# Editing a minibinder against a DUF3006 domain-containing protein

The target is a DUF3006 domain-containing protein from Pyrinomonadaceae.

Target sequence: MADEANKESAVTIHAVVDRIEDGDWAVLLLGDDERGRADFPLALLPSGTREGTHLRIRIEFDEESQRRVEEETRQLLERLQQKSRSKGRKEFKL

Starting binder, 64 residues: SSSNFIIIIENDDKEIKLTEEEFAEIGKETLKKRGYKVEDPEDVFLLFGLEFAAFLKEVLKEIN

Folding the sequences together gives this model.
């Protein structure tokens, strides 16, 4: 039985740095098929990260928190949707 | 706060580990360099949280 101990509520995704904007923002292509996209502050990435650098992004959390993370993410997106009007930022559709 | 997770990002040579608080602190400094006034860590998380939440939601689909 592959108990969830091997999963340990952790997920790993490959990413590659497509480009660095303004010297402070890294545009990441997420996943092996590069379907995902995220803008990360360069300061959140390991030193030495440059355009073309491959990254492994791993998220660790417990099983009980998994459902909470999904619900909290949904609630956070709703709140950010309302606040994004005041900052003039475009809202991402998910 | 609202989450219990750690984000680990590795390149070939090095890694960085980010708790939720560390994510917010680094995000705050980055936003301040761009001219935003950010006092609460939660404000930082809300701005980067939308982009981060979209990433996390995609990642969570792979947990089944």

Every structure and outcome here is predicted, and none rests on measurement.

1. Binder loop residue Asn11 rests on target Pro46 and hydrogen-bonds to the Ser47 backbone. Is it true that p.Asn11Trp would leave binding unaffected? No, predicted binding drops sharply, and no reliable complex emerges. The indole is probably too bulky for this spot.

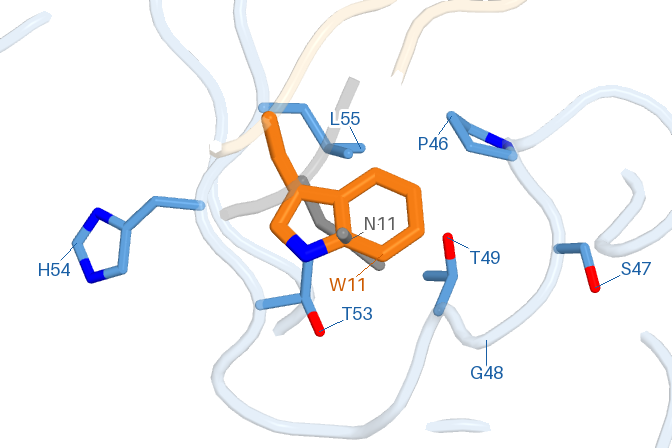
The p.Asn11Trp site near target Pro46, Ser47 and Thr53, with the old side chain grey, the new one orange and target residues blue. The close-ups each come from a single predicted structure, whose polar contacts are dashed; the text counts only contacts that most of the models share.

2. Binder Ser3, in a loop, and Glu51, in helix 3, make no lasting target contact. After p.Ser3Arg and p.Glu51Val, does the binder bind more or less avidly? Apparently neither; predicted binding looks unchanged. The pose moves, Arg3 grazes target Ser65 and Val51 meets target Ile59, to no evident benefit.

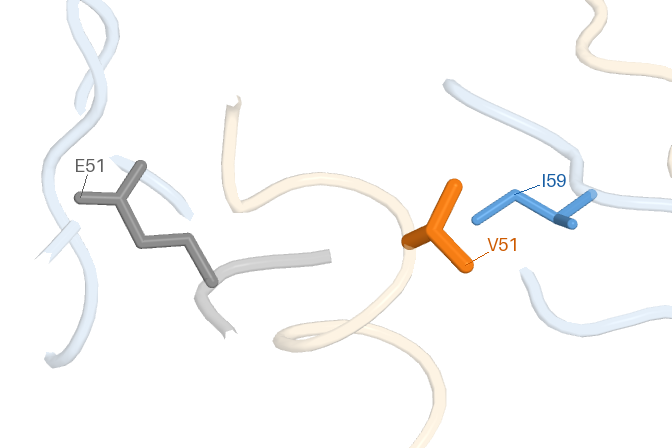
The p.Glu51Val site and target Ile59, with the old binder overlaid on the new pose.

3. Binder Phe48, in helix 2, lies against target Trp25 and Pro41. Does p.Phe48Leu favour binding or disfavour it? It is predicted to favour it, and this mutant becomes the current lead. Leu48 contacts target Phe40 and forms a backbone hydrogen bond with Asp39. A smaller hydrophobic side chain may let the main chain settle against this target strand.

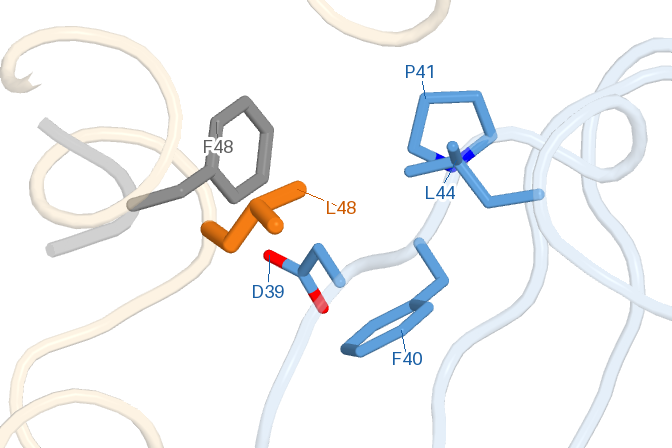
The p.Phe48Leu site with target Asp39, Phe40, Pro41 and Leu44, the two poses overlaid.

4. In the current lead, binder Asn11 touches target Pro46 and hydrogen-bonds to Ser47 and Thr49. Would p.Asn11Ser leave binding unaffected? Yes, essentially, in the prediction, so the lead stands. Ser11 only brushes target Pro46 and Thr53 to Leu55. The hydrogen bonds seem dispensable, suggesting that size matters more here.

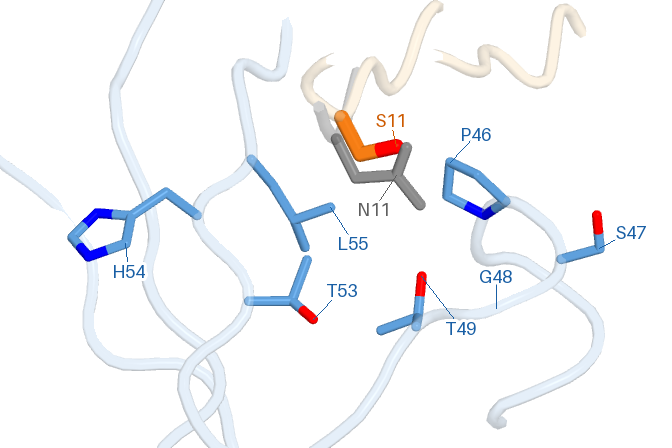
The p.Asn11Ser site with target Pro46 to Thr49 and Thr53 to Leu55.

5. Binder Phe45, in helix 2, leans on target Leu80. After p.Phe45Tyr, is binding more or less avid? Neither, by the prediction, and the edit is not kept. Tyr45 still meets target Leu80, so the shared ring presumably makes the contact and the hydroxyl adds little.

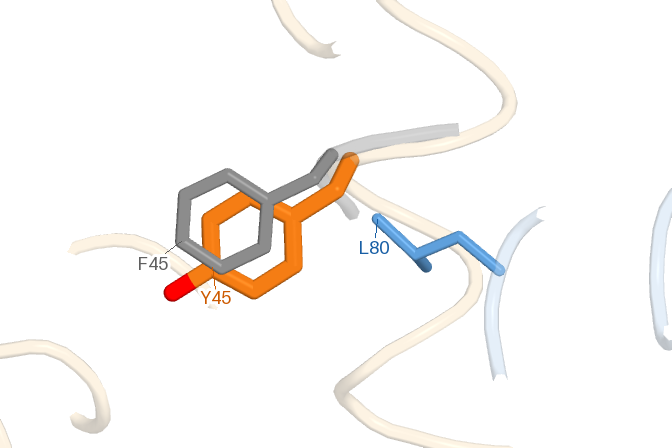
The p.Phe45Tyr site and target Leu80.

6. Binder Arg34, in helix 1, pairs with target Asp22 and Asp24 and touches Trp25. Binder Leu48 holds target Asp39 and Phe40, while binder Val59, in helix 3, contacts target Val11, Ile59 and Phe61. Do p.Arg34Tyr, p.Leu48Gly and p.Val59Phe favour binding or disfavour it? They disfavour predicted binding. The pose changes: Tyr34 merely skims target Asp39, Gly48 loses contact, and Phe59 meets target Ile13. Lost charge pairing and lost packing could both contribute.

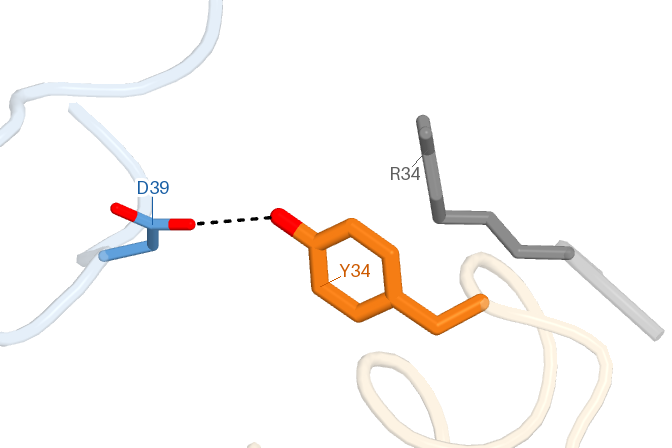
The p.Arg34Tyr site and target Asp39, the two poses overlaid.

7. Binder Ile6, in strand 1, bonds backbone to backbone with target Glu60. In helix 3, binder Glu51 touches target Gly36 and Arg37, and binder Ala53 grazes target Leu77 and Leu80. Would p.Ile6Lys, p.Glu51Asp and p.Ala53Leu leave binding unaffected? No, predicted binding rises, and all three enter the current lead. Lys6 keeps the backbone bond, Asp51 hydrogen-bonds to the target Arg37 backbone, and Leu53 packs against target Leu80. The added polar and hydrophobic contacts may both help, but their shares cannot be separated.

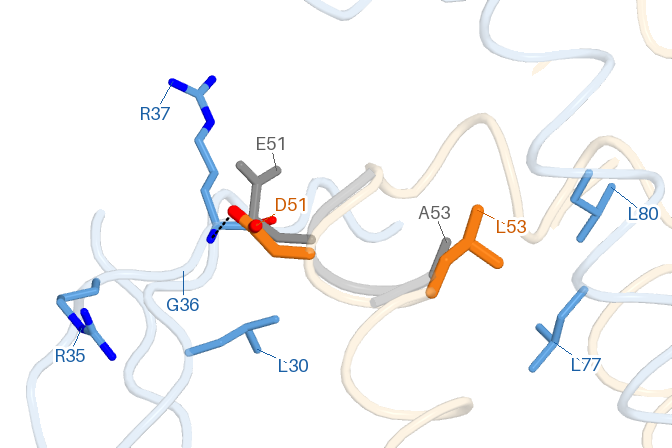
The p.Glu51Asp and p.Ala53Leu sites with target Gly36, Arg37, Leu77 and Leu80.

8. Binder Glu10, in strand 1, holds target Arg56 by a backbone bond and a salt bridge. Binder loop residue Asp40 pairs with target Lys83, and binder Leu47, in helix 2, brushes target Asp39. After p.Glu10Lys, p.Asp40Ser and p.Leu47Gly, is binding more or less avid? Much less avid, the prediction suggests. In an altered pose, Lys10 keeps only the backbone bond, while Ser40 and Gly47 make no stable contact. Two lost salt bridges could explain this, as could glycine loosening the helix.

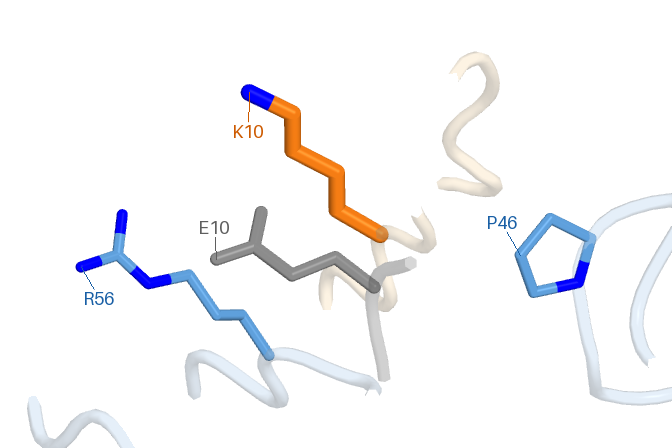
The p.Glu10Lys site with target Pro46 and Arg56.

9. Binder Lys6 bonds to the target Glu60 backbone. In the binder's helix 1, Glu20 touches target Leu76, Ile26 touches target Ala43 and Leu44, and Gly27 grazes target Pro41 and Leu44. Do p.Lys6Tyr, p.Glu20Lys, p.Ile26Phe and p.Gly27Trp favour binding or disfavour it? They strongly disfavour predicted binding. Tyr6 adds contact with target Asp62, Phe26 with Pro41, and Trp27 with Trp25 and Asp39 to Pro41, but Lys20 sits near target Arg79. Crowding and charge repulsion may outweigh the extra contacts.

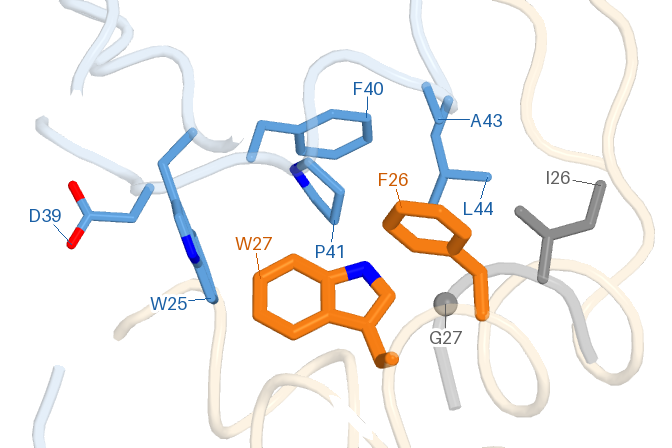
The p.Gly27Trp and p.Ile26Phe sites with target Trp25, Phe40, Pro41 and Leu44.

10. Binder Glu10 pairs with target Arg56, binder Asn11 meets target Pro46, Ser47 and Thr49, and binder Ile63, in helix 3, touches target Phe61 and Glu70. Would p.Glu10Lys, p.Asn11Gln and p.Ile63Ala leave binding unaffected? No, predicted binding falls steeply. No trustworthy pose remains to inspect, though a reversed charge, a longer loop residue and a trimmed hydrophobe are all plausible causes.

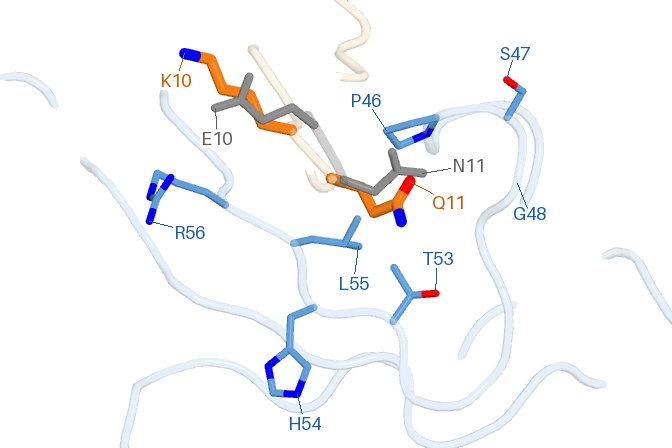
The p.Asn11Gln and p.Glu10Lys sites with target Pro46, Ser47 and Arg56.

11. Binder Leu46, in helix 2, contacts target Lys83 and Ser84. Binder Glu62, in helix 3, touches target Ala10, and binder Ile63 touches target Phe61 and Glu70. After p.Leu46Ala, p.Glu62Lys and p.Ile63Leu, is binding more or less avid? Far less avid, as modelled. Ala46 hardly reaches its partners and Lys62 loses contact, while Leu63 adds target Val11. Thinner packing at binder positions 46 and 62 may be responsible.

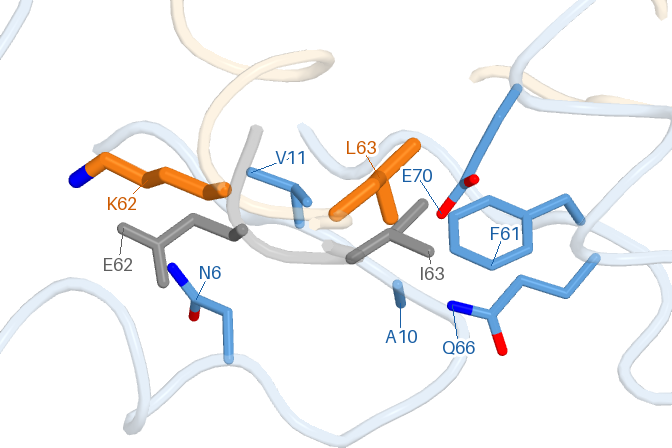
The p.Ile63Leu and p.Glu62Lys sites with target Ala10, Val11, Phe61 and Glu70.

12. Binder Glu10 pairs with target Arg56. Binder Phe23, in helix 1, covers target Phe40 and Leu44, and binder loop residue Tyr36 touches target Trp25. Do p.Glu10Val, p.Phe23Ile and p.Tyr36Ile favour binding or disfavour it? They heavily disfavour predicted binding. The binder repositions: Val10 forms no salt bridge, Ile23 keeps only target Leu44, and Ile36 loses contact. These branched side chains probably cannot replace the charge and ring surfaces removed.

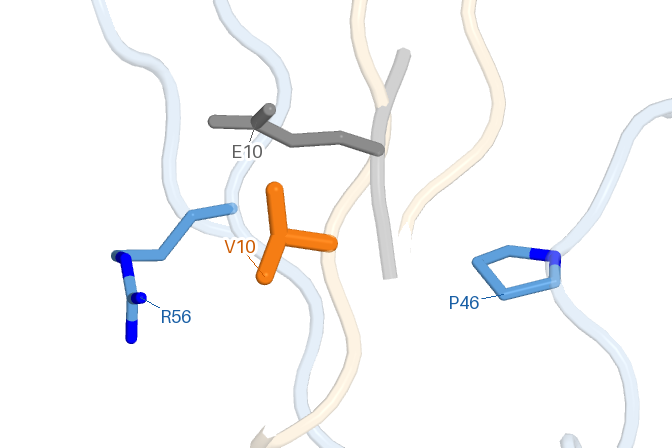
The p.Glu10Val site with target Pro46 and Arg56.

13. Binder Glu62 rests against target Ala10. Would p.Glu62Asp leave binding unaffected? No, predicted binding drops. Asp62 makes no lasting contact, and the distant salt bridge between binder Glu10 and target Arg56 disappears. Shorter reach may matter, but the local contacts do not fully explain the decline.

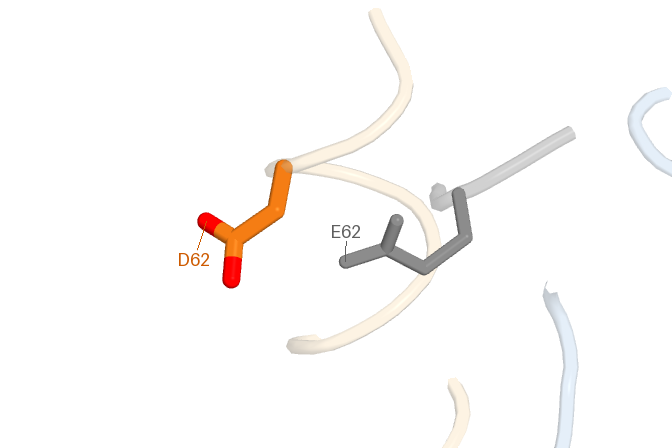
The p.Glu62Asp site, with the two poses overlaid and no target residue near enough to draw.

14. Binder Asn11 meets target Pro46, Ser47 and Thr49, and binder Leu18, in strand 2, grazes target Leu44. Binder Val59 contacts target Val11, Ile59 and Phe61, and binder Ile63 contacts target Phe61 and Glu70. After p.Asn11Asp, p.Leu18Tyr, p.Val59Ala and p.Ile63Leu, is binding more or less avid? More avid, the prediction suggests, and all four join the current lead. Asp11 stays on target Pro46, and Tyr18 packs against target Leu44 and hydrogen-bonds to its backbone. Ala59 and Leu63 share target Val11 and Ile59, with Leu63 also reaching Glu60 and Phe61. The new bond and the repacking may both help, though no edit is isolated.

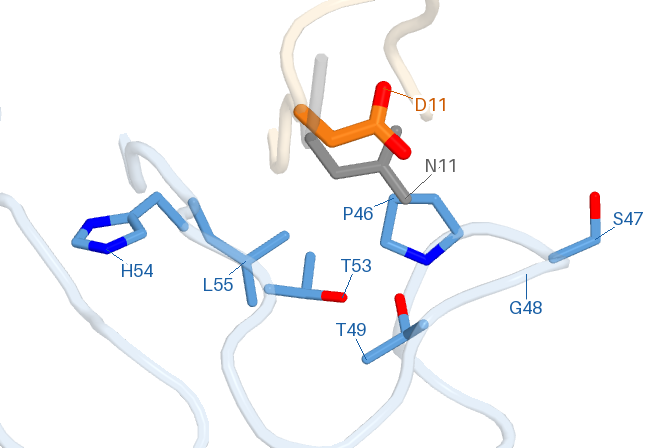
The p.Asn11Asp site with target Pro46, Ser47, Thr49 and Thr53.

15. Binder Thr30, in helix 1, touches target Trp25 and Pro41, and binder Leu60, in helix 3, touches target Phe61, Thr73 and Leu77. Do p.Thr30Lys and p.Leu60Lys favour binding or disfavour it? They favour predicted binding, and both pass into the current lead. Lys30 keeps target Pro41, while Lys60 makes no stable contact. Elsewhere, binder Asn4 gains a backbone bond with target Asp62 and binder Leu48 reaches target Trp25. The lysines' own contacts do not explain the gain.

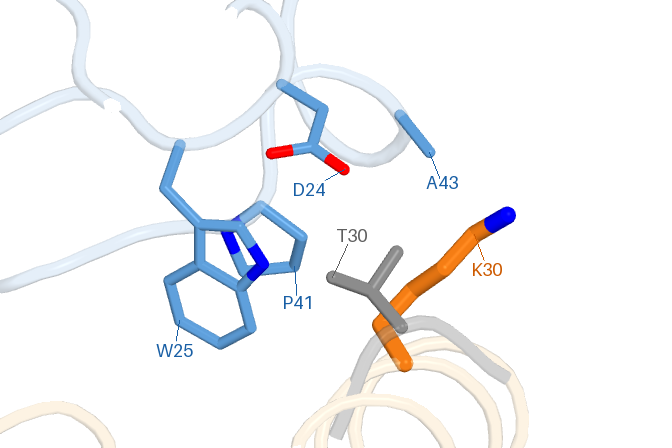
The p.Thr30Lys site with target Asp24, Trp25, Pro41 and Ala43.

16. Binder Phe5, in strand 1, lies on target Ile59 and Phe61. Binder Glu10 now pairs with target Arg56 and Arg58, and binder Phe23 covers target Phe40 and Leu44. Would p.Phe5Val, p.Glu10Asp and p.Phe23Val leave binding unaffected? No, predicted binding falls sharply, with no dependable pose. All three side chains shrink, perhaps leaving hydrophobic gaps and a carboxylate with too little reach.

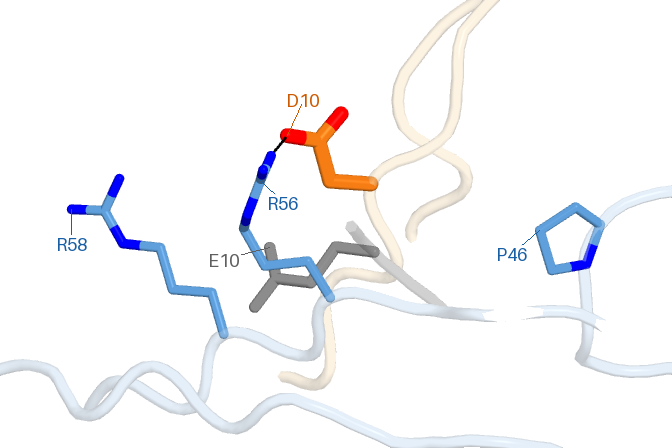
The p.Glu10Asp site with target Pro46, Arg56 and Arg58.

17. Binder Phe5 contacts target Ile59 and Phe61, and binder Asp11 contacts target Pro46. Binder Arg34 pairs with target Glu21 and Asp22, and binder Leu48 meets target Trp25, Asp39 and Phe40. After p.Phe5Leu, p.Asp11Glu, p.Arg34His and p.Leu48Tyr, is binding more or less avid? Much less avid, as modelled. In a displaced pose, Leu5 only skims the target, Glu11 extends to target Thr53 and Leu55, and His34 and Tyr48 lose contact. Several anchors weaken together, which likely accounts for the fall.

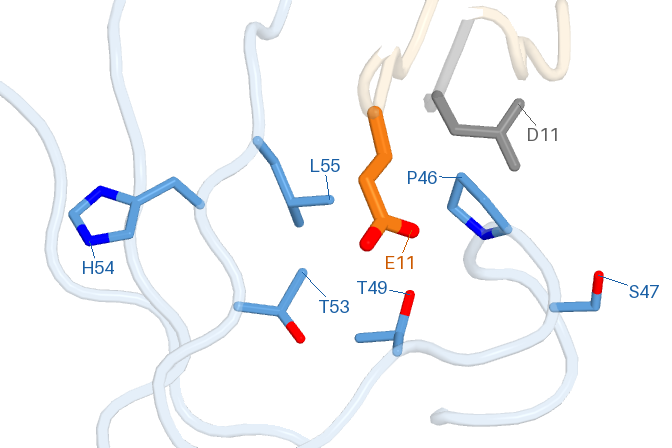
The p.Asp11Glu site with target Pro46, Thr53 and Leu55.

18. Binder loop residue Asn4 touches target Phe61 and bonds backbone to backbone with Asp62. Does p.Asn4Glu favour binding or disfavour it? Neither, in the prediction, and the lead stands. Glu4 loses the target Phe61 contact but keeps the backbone bond, which probably depends little on the side chain.

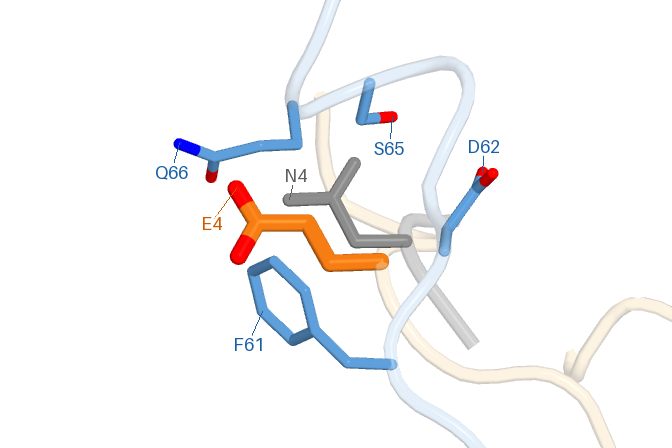
The p.Asn4Glu site with target Phe61, Asp62, Ser65 and Gln66.

The best design is mutant 15, which combines the edits of mutants 3, 7, 14 and 15 and is predicted to bind far better than the starting binder.

Final binder: SSSNFKIIIEDDDKEIKYTEEEFAEIGKEKLKKRGYKVEDPEDVFLLLGLDFLAFLKEAKKELN

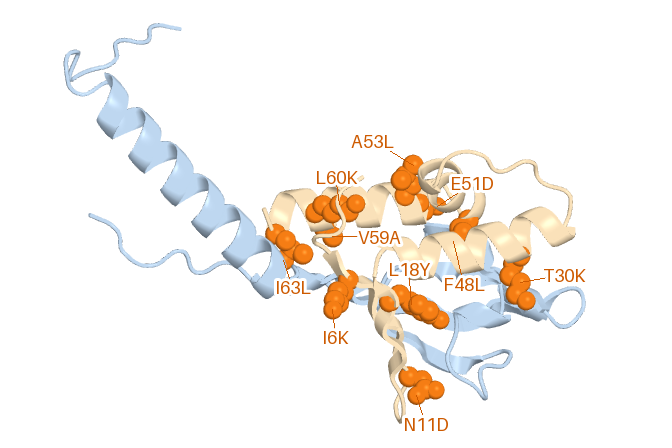
The final complex, with the target pale blue, the binder pale orange and side chains that differ from the start as orange spheres.

The predictions favour a binder whose first strand pairs, backbone to backbone, with target Arg56, Arg58, Glu60 and Asp62. Hydrophobic side chains cover two target patches: binder Phe5, Ile7, Phe55, Ala59 and Leu63 lie around target Val11, Ile59 and Phe61, while binder Ile9, Tyr18, Phe23 and Leu48 lie around target Trp25, Phe40 and Leu44. The clearest single preference is leucine over phenylalanine at binder position 48.

The favoured charges are complementary, with binder Glu10 facing target Arg56 and Arg58, and binder Arg34 facing target Glu21 and Asp22. Binder position 11, beside target Pro46, appears to suit small polar residues such as Asn, Ser or Asp.

The predictions argue against tryptophan at binder position 11 and aspartate at 62. With less certainty, since these edits only come in groups, they also discourage replacing binder Glu10 or Arg34, shrinking Phe5 or Phe23, lengthening residue 11, and putting large rings at 26 and 27.